# Fitting an Antibody to a Paraburkholderia Transporter

How does an antibody grip a surface where oily side chains sit among charged ones? Burying hydrocarbon is favorable, but every polar group that loses its water needs a new partner. That is the problem posed by our site, on a transporter from Paraburkholderia, possibly a single domain of it.

Target sequence: MDTPTPRIRNQFHGRIVGIIRGEAHSEVDVSTAAGIFTSVIETRILDQLGLDAGAMVIAIVKSADVRLAMP

Starting antibody Fv: VH: QVQLVQSGAEVKKPGASVKVSCKASGYTFTNYPMHWVRQAPGQGLEWMGYINPLSGTAKYAQNFQDRVTMTRDTSISTAYMELSRLRSDDTAVYYCARIILLPIGDDDIIYWGQGTTVTVSS VL: DIVMSQSPSSLSASVGDRVTITCKSSQSLYYSDFDIYELAWYQQKPGKSPKLLIYWADTLDSGVPDRFSGSGSGTDFTLTISSLQPEDFATYYCQQLYDGYTFGQGTKLEIK

Predicted structure:
Amino acid sequence: MDTPTPRIRNQFHGRIVGIIRGEAHSEVDVSTAAGIFTSVIETRILDQLGLDAGAMVIAIVKSADVRLAMP
Amino acid sequence: QVQLVQSGAEVKKPGASVKVSCKASGYTFTNYPMHWVRQAPGQGLEWMGYINPLSGTAKYAQNFQDRVTMTRDTSISTAYMELSRLRSDDTAVYYCARIILLPIGDDDIIYWGQGTTVTVSS
Amino acid sequence: DIVMSQSPSSLSASVGDRVTITCKSSQSLYYSDFDIYELAWYQQKPGKSPKLLIYWADTLDSGVPDRFSGSGSGTDFTLTISSLQPEDFATYYCQQLYDGYTFGQGTKLEIK
């Protein structure tokens, strides 16, 4: 089988709409079709990816981190 | 298809400045940092810095901090690297490159420009 | 800046040989959020732009032959070519992508 198995099932294409920059970690808000996701990433990564408000990104959630609850 | 097309070769005298351009196509220019890397004849690759084209902010390698300026013009999807106070050991091929640190899927992690030869001679 | 040290600086080998090139960084390249090491390997032939072989220390880039492999962790990394082919004679570079994007000094692989 040459087709790679998708290892990242929860991918949400979006745009950064806000950043709260911290010294070591930054909060990044991503607007997607599924809603707004907030990511907490190392500030070095924010800078190395060249991310700022308006950038197009993919929000990624590990399957183990998706929780289910009754409405 | 991603393409990075650089300006042509330059011959400069010591003490002058050079500004190399890199025109991007085939992707959203403002979404990825643009890196600059040089290679002197017979020598290894030397990372010079990158620019965030969305914000215009840049990070420079320590050895170039006081002589390099990286800019861009988002209206024409073009990045620029200017190196001042040129010395003969700045003779090199200068590359722009788009590098994706965290790729998803089959995207190529790096695309290189064709290189711009800069010769500094007295 | 993070210093990258490659060894050897040059190497002579024959077609069919197994070769190993090492790269050491001055600090750990581990990124825990993705459980990866931010280290890439490139091949460069004279007059050409470098070609990516491996990223994240051990992930083969698309279209790169599987005789190339990468391994290592922390600060110590290895590029291996399992059976050299004529087109593999080139210069190889490691690059850290953790803070700045510095390269090793290169390893020239020559035909014996």

The site includes helical target residues R44, I45, D47, Q48 and L49, a loop from G50 to A53, and strand residues A55, M56, I58 and I60. Antibody residues are marked heavy or light and numbered sequentially along each chain. Every structure and outcome here comes from computation, and none from experiment.

## Round 1

Heavy L102 rests against target L49, light Y30 grazes target R44, and light Y101 lies against target Q48. Does heavy L102Y + light Y30F + light Y101W bind better or worse than the starting design?

Prediction: Worse. The variant cannot be placed reliably on the target, so contacts offer no explanation. The starting design remains the current lead.

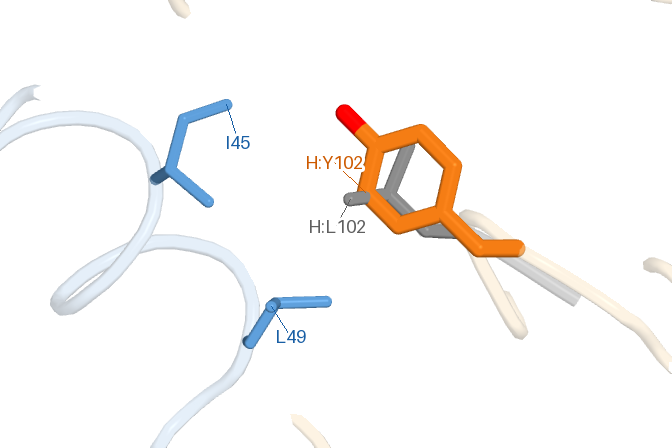
Heavy L102Y near target I45 and L49, with the old side chain gray, the new one orange and target residues blue. Throughout, dashed lines are the polar contacts of just the one model drawn; the text goes by what most predictions agree on, which may be fewer bonds.

## Round 2

Light D99 only brushes target Q48, while heavy L102 meets target L49. Would you expect heavy L102Y + light D99K to loosen the antibody's hold?

Prediction: Yes, it loosens greatly. Again no dependable pose emerges. Both rounds share heavy L102Y, suggesting that tyrosine fits poorly beside target L49, though neither isolates it.

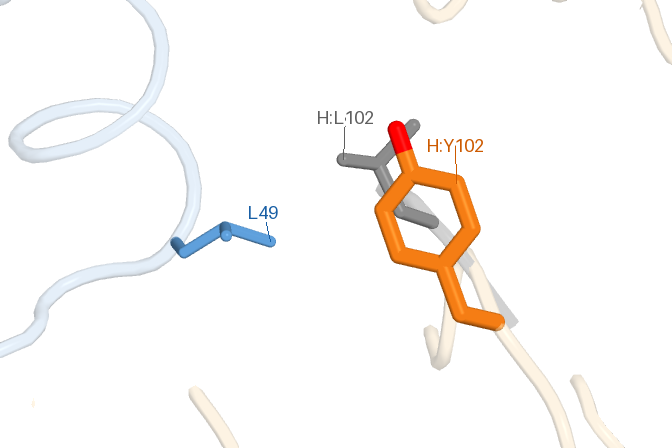
Heavy L102Y beside target L49.

## Round 3

Heavy I104, in CDR-H3, touches target I60, and the backbone of light L97 hydrogen-bonds to target Q48. Does heavy I104M + light L97Q leave affinity unchanged?

Prediction: No, affinity increases, and this becomes the current lead. Heavy M104 reaches target I8, I58 and I60, light Q97 keeps the backbone bond, and heavy L101 gains contact with target Q48. Flexible methionine plausibly suits the isoleucine cluster, although either mutation may contribute.

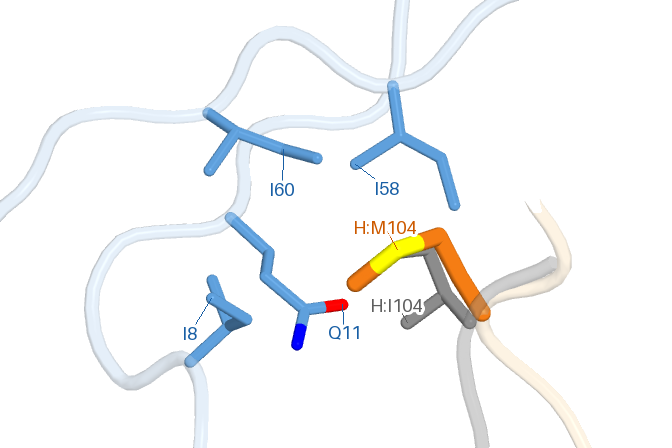
Heavy I104M among target I8, Q11, I58 and I60.

## Round 4

Heavy P33 sits against target L49 and G50, and heavy Y50 hydrogen-bonds to the backbone of target D47. How does heavy P33D + heavy Y50Q look for binding?

Prediction: Very poor; binding deteriorates sharply. Without a trustworthy pose, we can only suspect the cost of putting a charge against target L49.

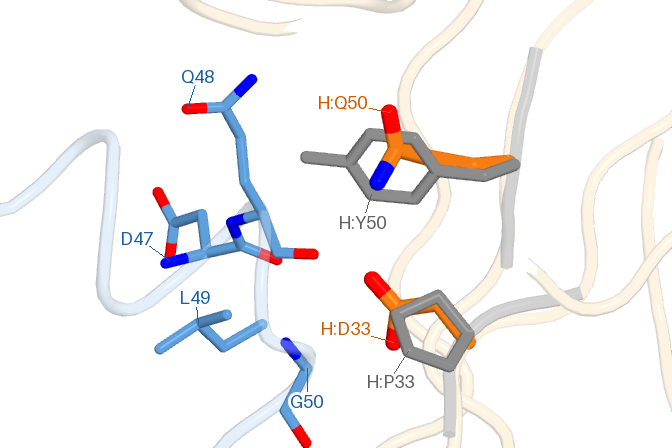
Heavy P33D + heavy Y50Q, overlaid on the earlier pose, with target D47, Q48, L49 and G50.

## Round 5

Light Y31 leans on target E42 and I45, while light S32 has no stable contact. Does light Y31L + light S32R bind better or worse than the current lead?

Prediction: Far worse. The binding geometry is uncertain, and either the lost aromatic ring or the added charge could be responsible.

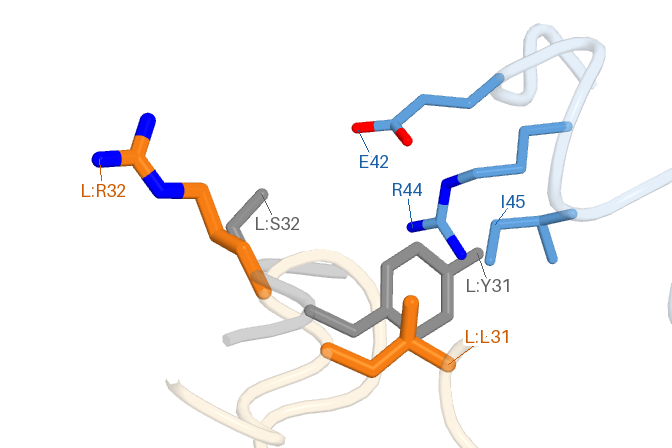
Light Y31L + light S32R near target E42, R44 and I45.

## Round 6

In CDR-H2, heavy Y50 bonds to the backbone of target D47, and heavy T57 makes no lasting contact. Would you expect heavy Y50N + heavy T57K to loosen the hold?

Prediction: No, it tightens, and both mutations carry forward. Neither new residue steadily touches the target. Elsewhere, heavy N31 bonds to the backbone of target M56, heavy L54 meets target G54, and the light G100 backbone bonds to target Q48, which heavy L101 releases. The benefit may be indirect, or lysine may favor the acidic neighborhood of target D47 and D52.

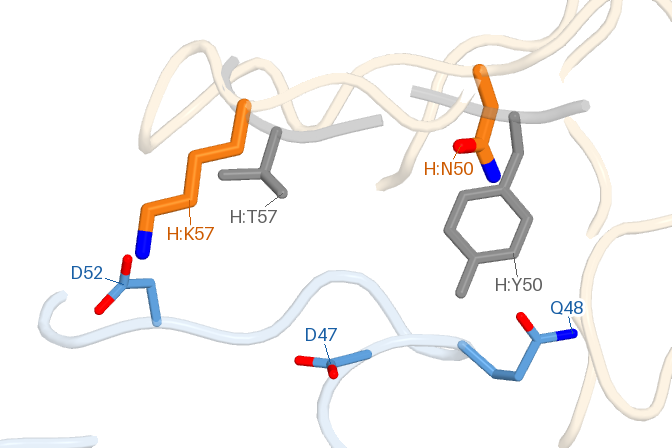
Heavy Y50N + heavy T57K near target D47, Q48 and D52.

## Round 7

Heavy N31 lies against target M56 and bonds to its backbone; heavy P53 has no regular partner. Does heavy N31D + heavy P53A leave affinity intact?

Prediction: No, affinity drops. Heavy D31 merely grazes target M56, and contacts rearrange around target Q48 and D52. Aspartate lacks asparagine's side-chain hydrogen-bond donor, which may explain the missing bond.

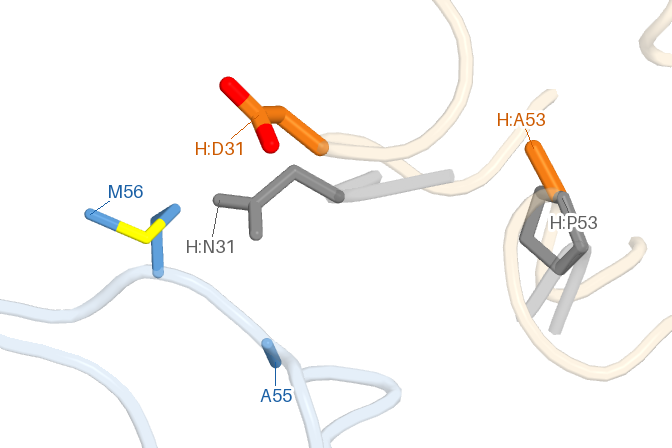
Heavy N31D + heavy P53A near target A55 and M56.

## Round 8

Heavy L54 covers target D52, G54 and A55, while heavy N31 holds target M56. How does heavy N31D + heavy L54N look for binding?

Prediction: Poor; binding weakens. Heavy N54 gains a hydrogen bond to target D52, but heavy D31 again loses the bond to target M56. Suspicion falls on the recurring aspartate.

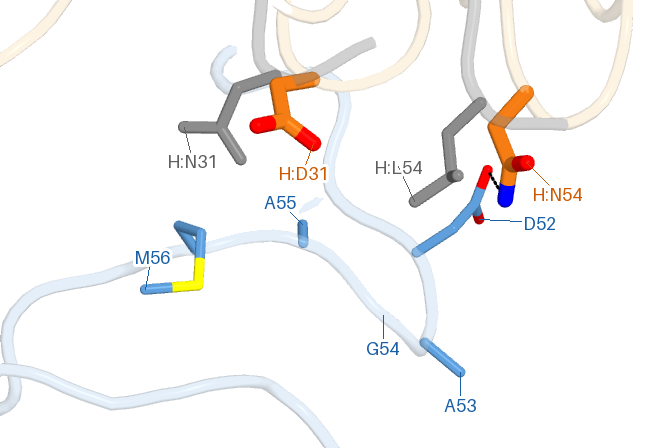
Heavy N31D + heavy L54N along target D52 through M56.

## Round 9

Light Y31 contacts target E42 and I45, and light E38 forms a salt bridge with target R44. Does light Y31R + light E38G bind better or worse than the current lead?

Prediction: Far worse. No convincing pose is found. Adding a positive charge and removing a negative one near target R44 may be unfavorable, as may losing the ring.

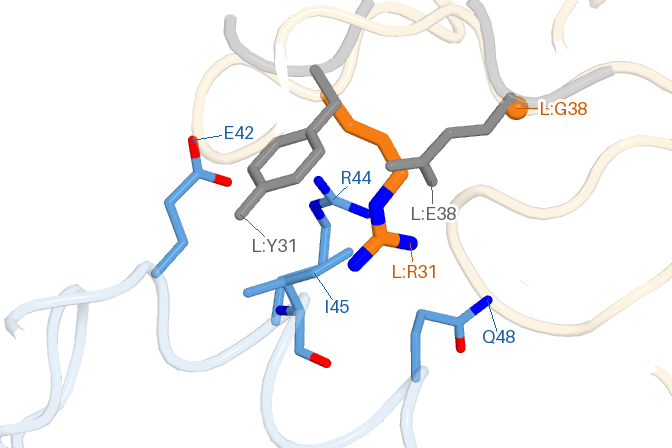
Light Y31R + light E38G, overlaid on the earlier pose, with target E42, R44, I45 and Q48.

## Round 10

Heavy N52 bonds to the backbone of target G50. Light Y98 lies along target R44, and its backbone bonds to target R44 and Q48. Would you expect heavy N52V + light Y98L to loosen the hold?

Prediction: Yes, considerably. The pose moves. Heavy V52 touches target G50 without bonding, and light L98 keeps target R44 but loses the bond to Q48. Nonpolar contact apparently cannot replace those hydrogen bonds.

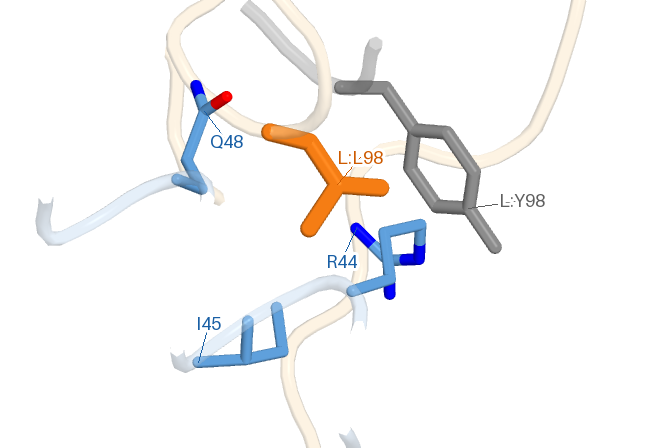
Light Y98L near target R44, I45 and Q48.

## Round 11

Heavy P53 has no consistent contact, heavy L54 covers target D52, G54 and A55, and light E38 pairs with target R44. Does heavy P53A + heavy L54N + light E38F leave affinity unchanged?

Prediction: No, affinity rises, and all three mutations join the current lead. Heavy N54 hydrogen-bonds to target D52, while light F38 gives up the salt bridge and skims target I45. The antibody shifts, shedding some contacts but bringing heavy N31 against target A55, and heavy L101 and light Y101 against target Q48. This new seating may outweigh the lost bridge. Both heavy mutations also appear in rounds 7 and 8, one in each, further implicating heavy N31D there.

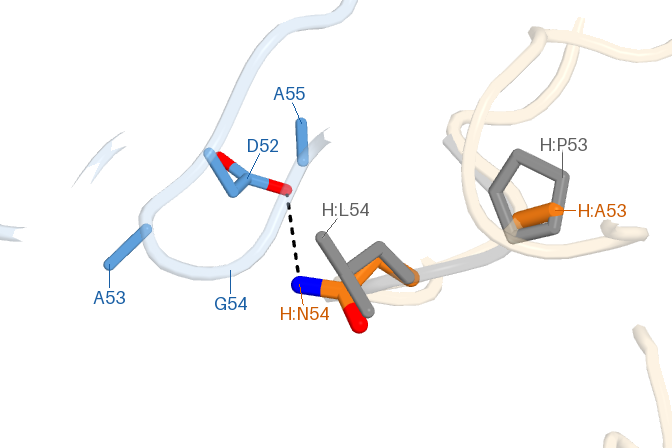
Heavy P53A + heavy L54N near target D52, A53, G54 and A55.

## Round 12

Heavy S55 brushes target D52, heavy L101 touches target Q48 and L49, and light Y98 both rests on and bonds to target R44. How does heavy S55D + heavy L101I + light Y98N look for binding?

Prediction: Poor; binding deteriorates. Heavy D55 puts negative charge beside target D52, heavy I101 loses target Q48, and light N98 keeps its bonds without the packing. Repulsion and lost contact probably both matter.

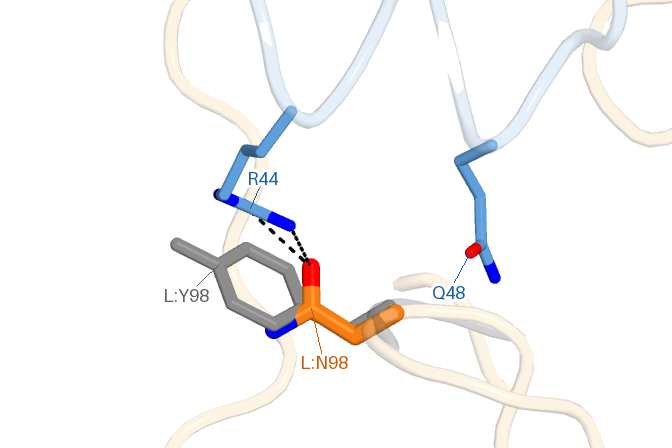
Light Y98N near target R44 and Q48.

## Round 13

Heavy N52 and N54 now both bond to target D52, and light Y98 holds target R44. Does heavy N52G + heavy N54Q + light Y98L bind better or worse than the current lead?

Prediction: Far worse. The complex is too uncertain to interpret, though disrupting both partners of target D52 is a plausible cause.

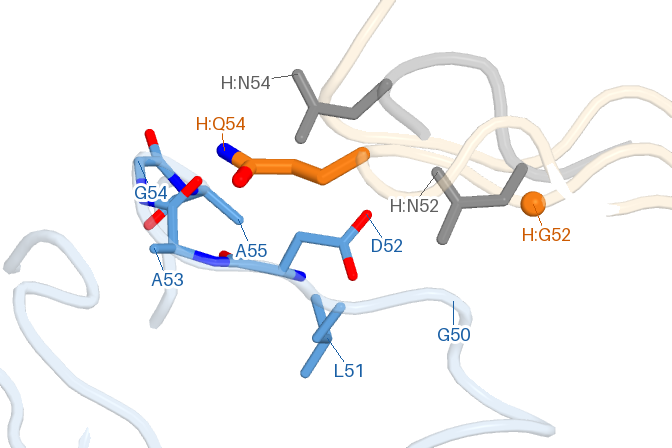
Heavy N52G + heavy N54Q, overlaid on the earlier pose, with target G50 through A55.

## Round 14

The light Q97 backbone bonds to target Q48, and light D99 grazes target R44 and Q48. Would you expect light Q97S + light D99H to loosen the hold?

Prediction: Yes, it loosens. Both positions keep their contacts, but light Y101 loses its packing and hydrogen bond with target Q48. These side chains may help shape CDR-L3.

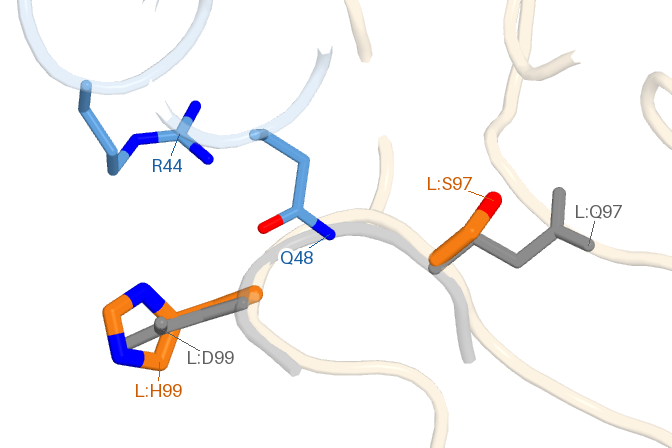
Light Q97S + light D99H near target R44 and Q48.

## Round 15

Heavy N31 touches target A55 and M56, bonding to the latter's backbone, while light D99 skims target R44 and Q48. Does heavy N31V + light D99G leave affinity intact?

Prediction: No, affinity falls steeply. Heavy V31 scarcely reaches target M56, light G99 only brushes target Q48, and heavy N54 loses its bond to target D52. Like aspartate, valine has no side-chain donor, which may contribute.

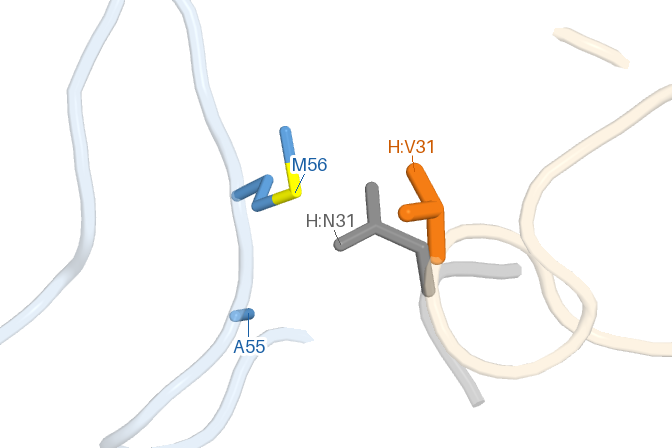
Heavy N31V near target A55 and M56.

## Round 16

Heavy L102 rests on target L49, light D33 grazes target V40, and light D99 grazes target R44 and Q48. How does heavy L102T + light D33A + light D99S look for binding?

Prediction: Very poor; binding weakens greatly. Heavy T102 and light A33 lack stable contacts, and light S99 stays peripheral. The pose slides, with heavy Y32 replacing heavy N31 at target M56. Perhaps the leucine anchors the arrangement.

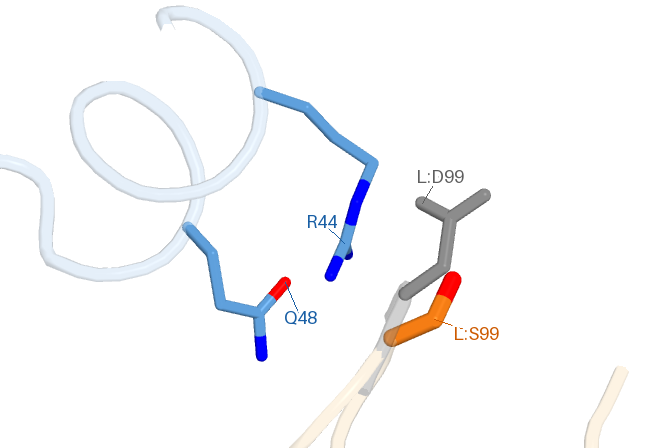
Light D99S near target R44 and Q48.

## Round 17

Light Y31 lies against target I45, and the light G100 backbone bonds to target Q48. Does light Y31V + light G100H bind better or worse than the current lead?

Prediction: Far worse. No reliable structure shows why. Valine may be too short to reach target I45, or histidine may crowd the loop.

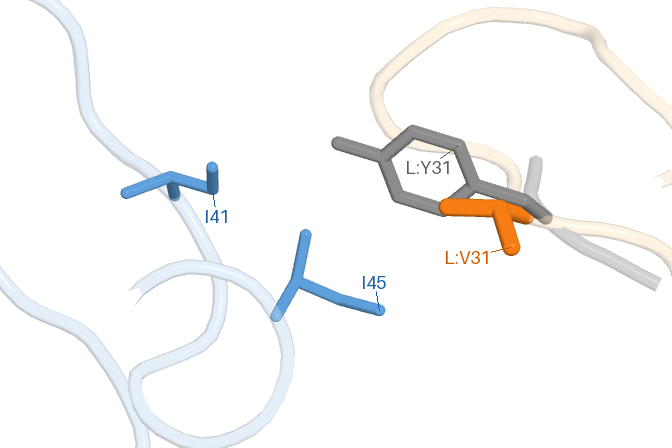
Light Y31V near target I41 and I45.

## Round 18

Neither heavy G56, in CDR-H2, nor light T59, in CDR-L2, steadily touches the target. Would you expect heavy G56D + light T59K to loosen the hold?

Prediction: No, it tightens, and both mutations are kept. Neither makes a stable contact, so the effect may be indirect. Heavy N52 now nestles against target G50 and D52, and heavy N54 bonds to target D52 through its backbone instead of its side chain.

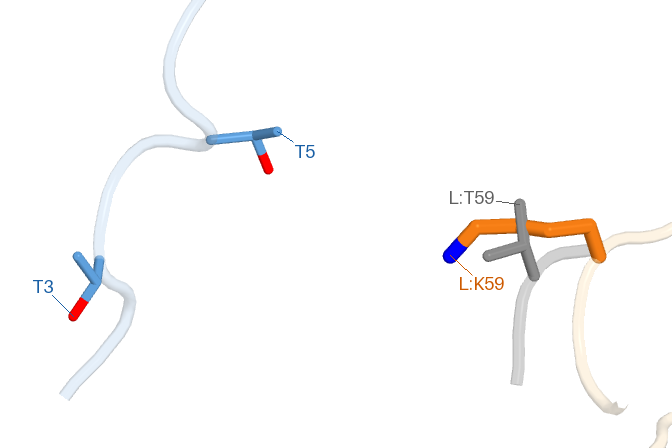
Light T59K with target T3 and T5.

## What does this target want?

Round 18 gives the best design, predicted to bind far better than the start, with a confidently modelled interface. It carries heavy Y50N + P53A + L54N + G56D + T57K + I104M and light E38F + T59K + L97Q.

Final sequence: VH: QVQLVQSGAEVKKPGASVKVSCKASGYTFTNYPMHWVRQAPGQGLEWMGNINANSDKAKYAQNFQDRVTMTRDTSISTAYMELSRLRSDDTAVYYCARIILLPMGDDDIIYWGQGTTVTVSS VL: DIVMSQSPSSLSASVGDRVTITCKSSQSLYYSDFDIYFLAWYQQKPGKSPKLLIYWADKLDSGVPDRFSGSGSGTDFTLTISSLQPEDFATYYCQQQYDGYTFGQGTKLEIK

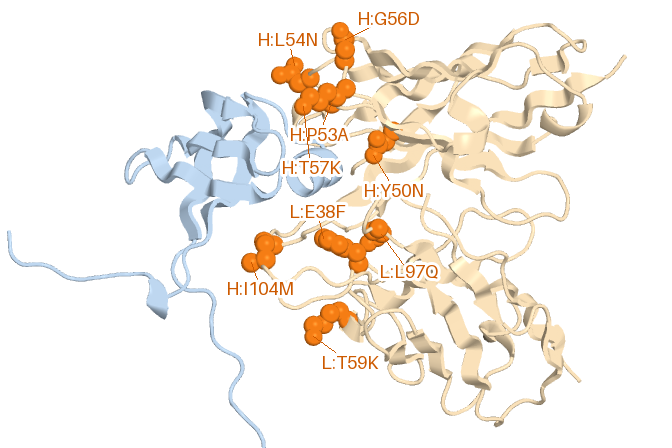
The final complex, with the target pale blue, the antibody pale orange and side chains that differ from the start as orange spheres.

The predictions favor nonpolar partners for the oily patches: heavy L101 and L102 on target L49, heavy M104 on target I8 and I60, and aromatic light Y31 and F34 on target I45 and I60, respectively.

Along the loop and strand, they favor small hydrogen-bonding residues: heavy N31 at the backbone of target M56, and heavy N52, N54 and S55 around target D52. At the helix, light Y98 holds target R44, while light Y101 and the backbones of light Q97 and G100 engage target Q48. Heavy K57 forms a salt bridge with target D47, despite the like charge of nearby target R21.

Because mutations come in groups, individual cautions remain inferences. The predictions favor avoiding acids at heavy 31, 33 and 55, and leaving heavy N31, N52 and L102 and light Y31, Y98 and D99 in place.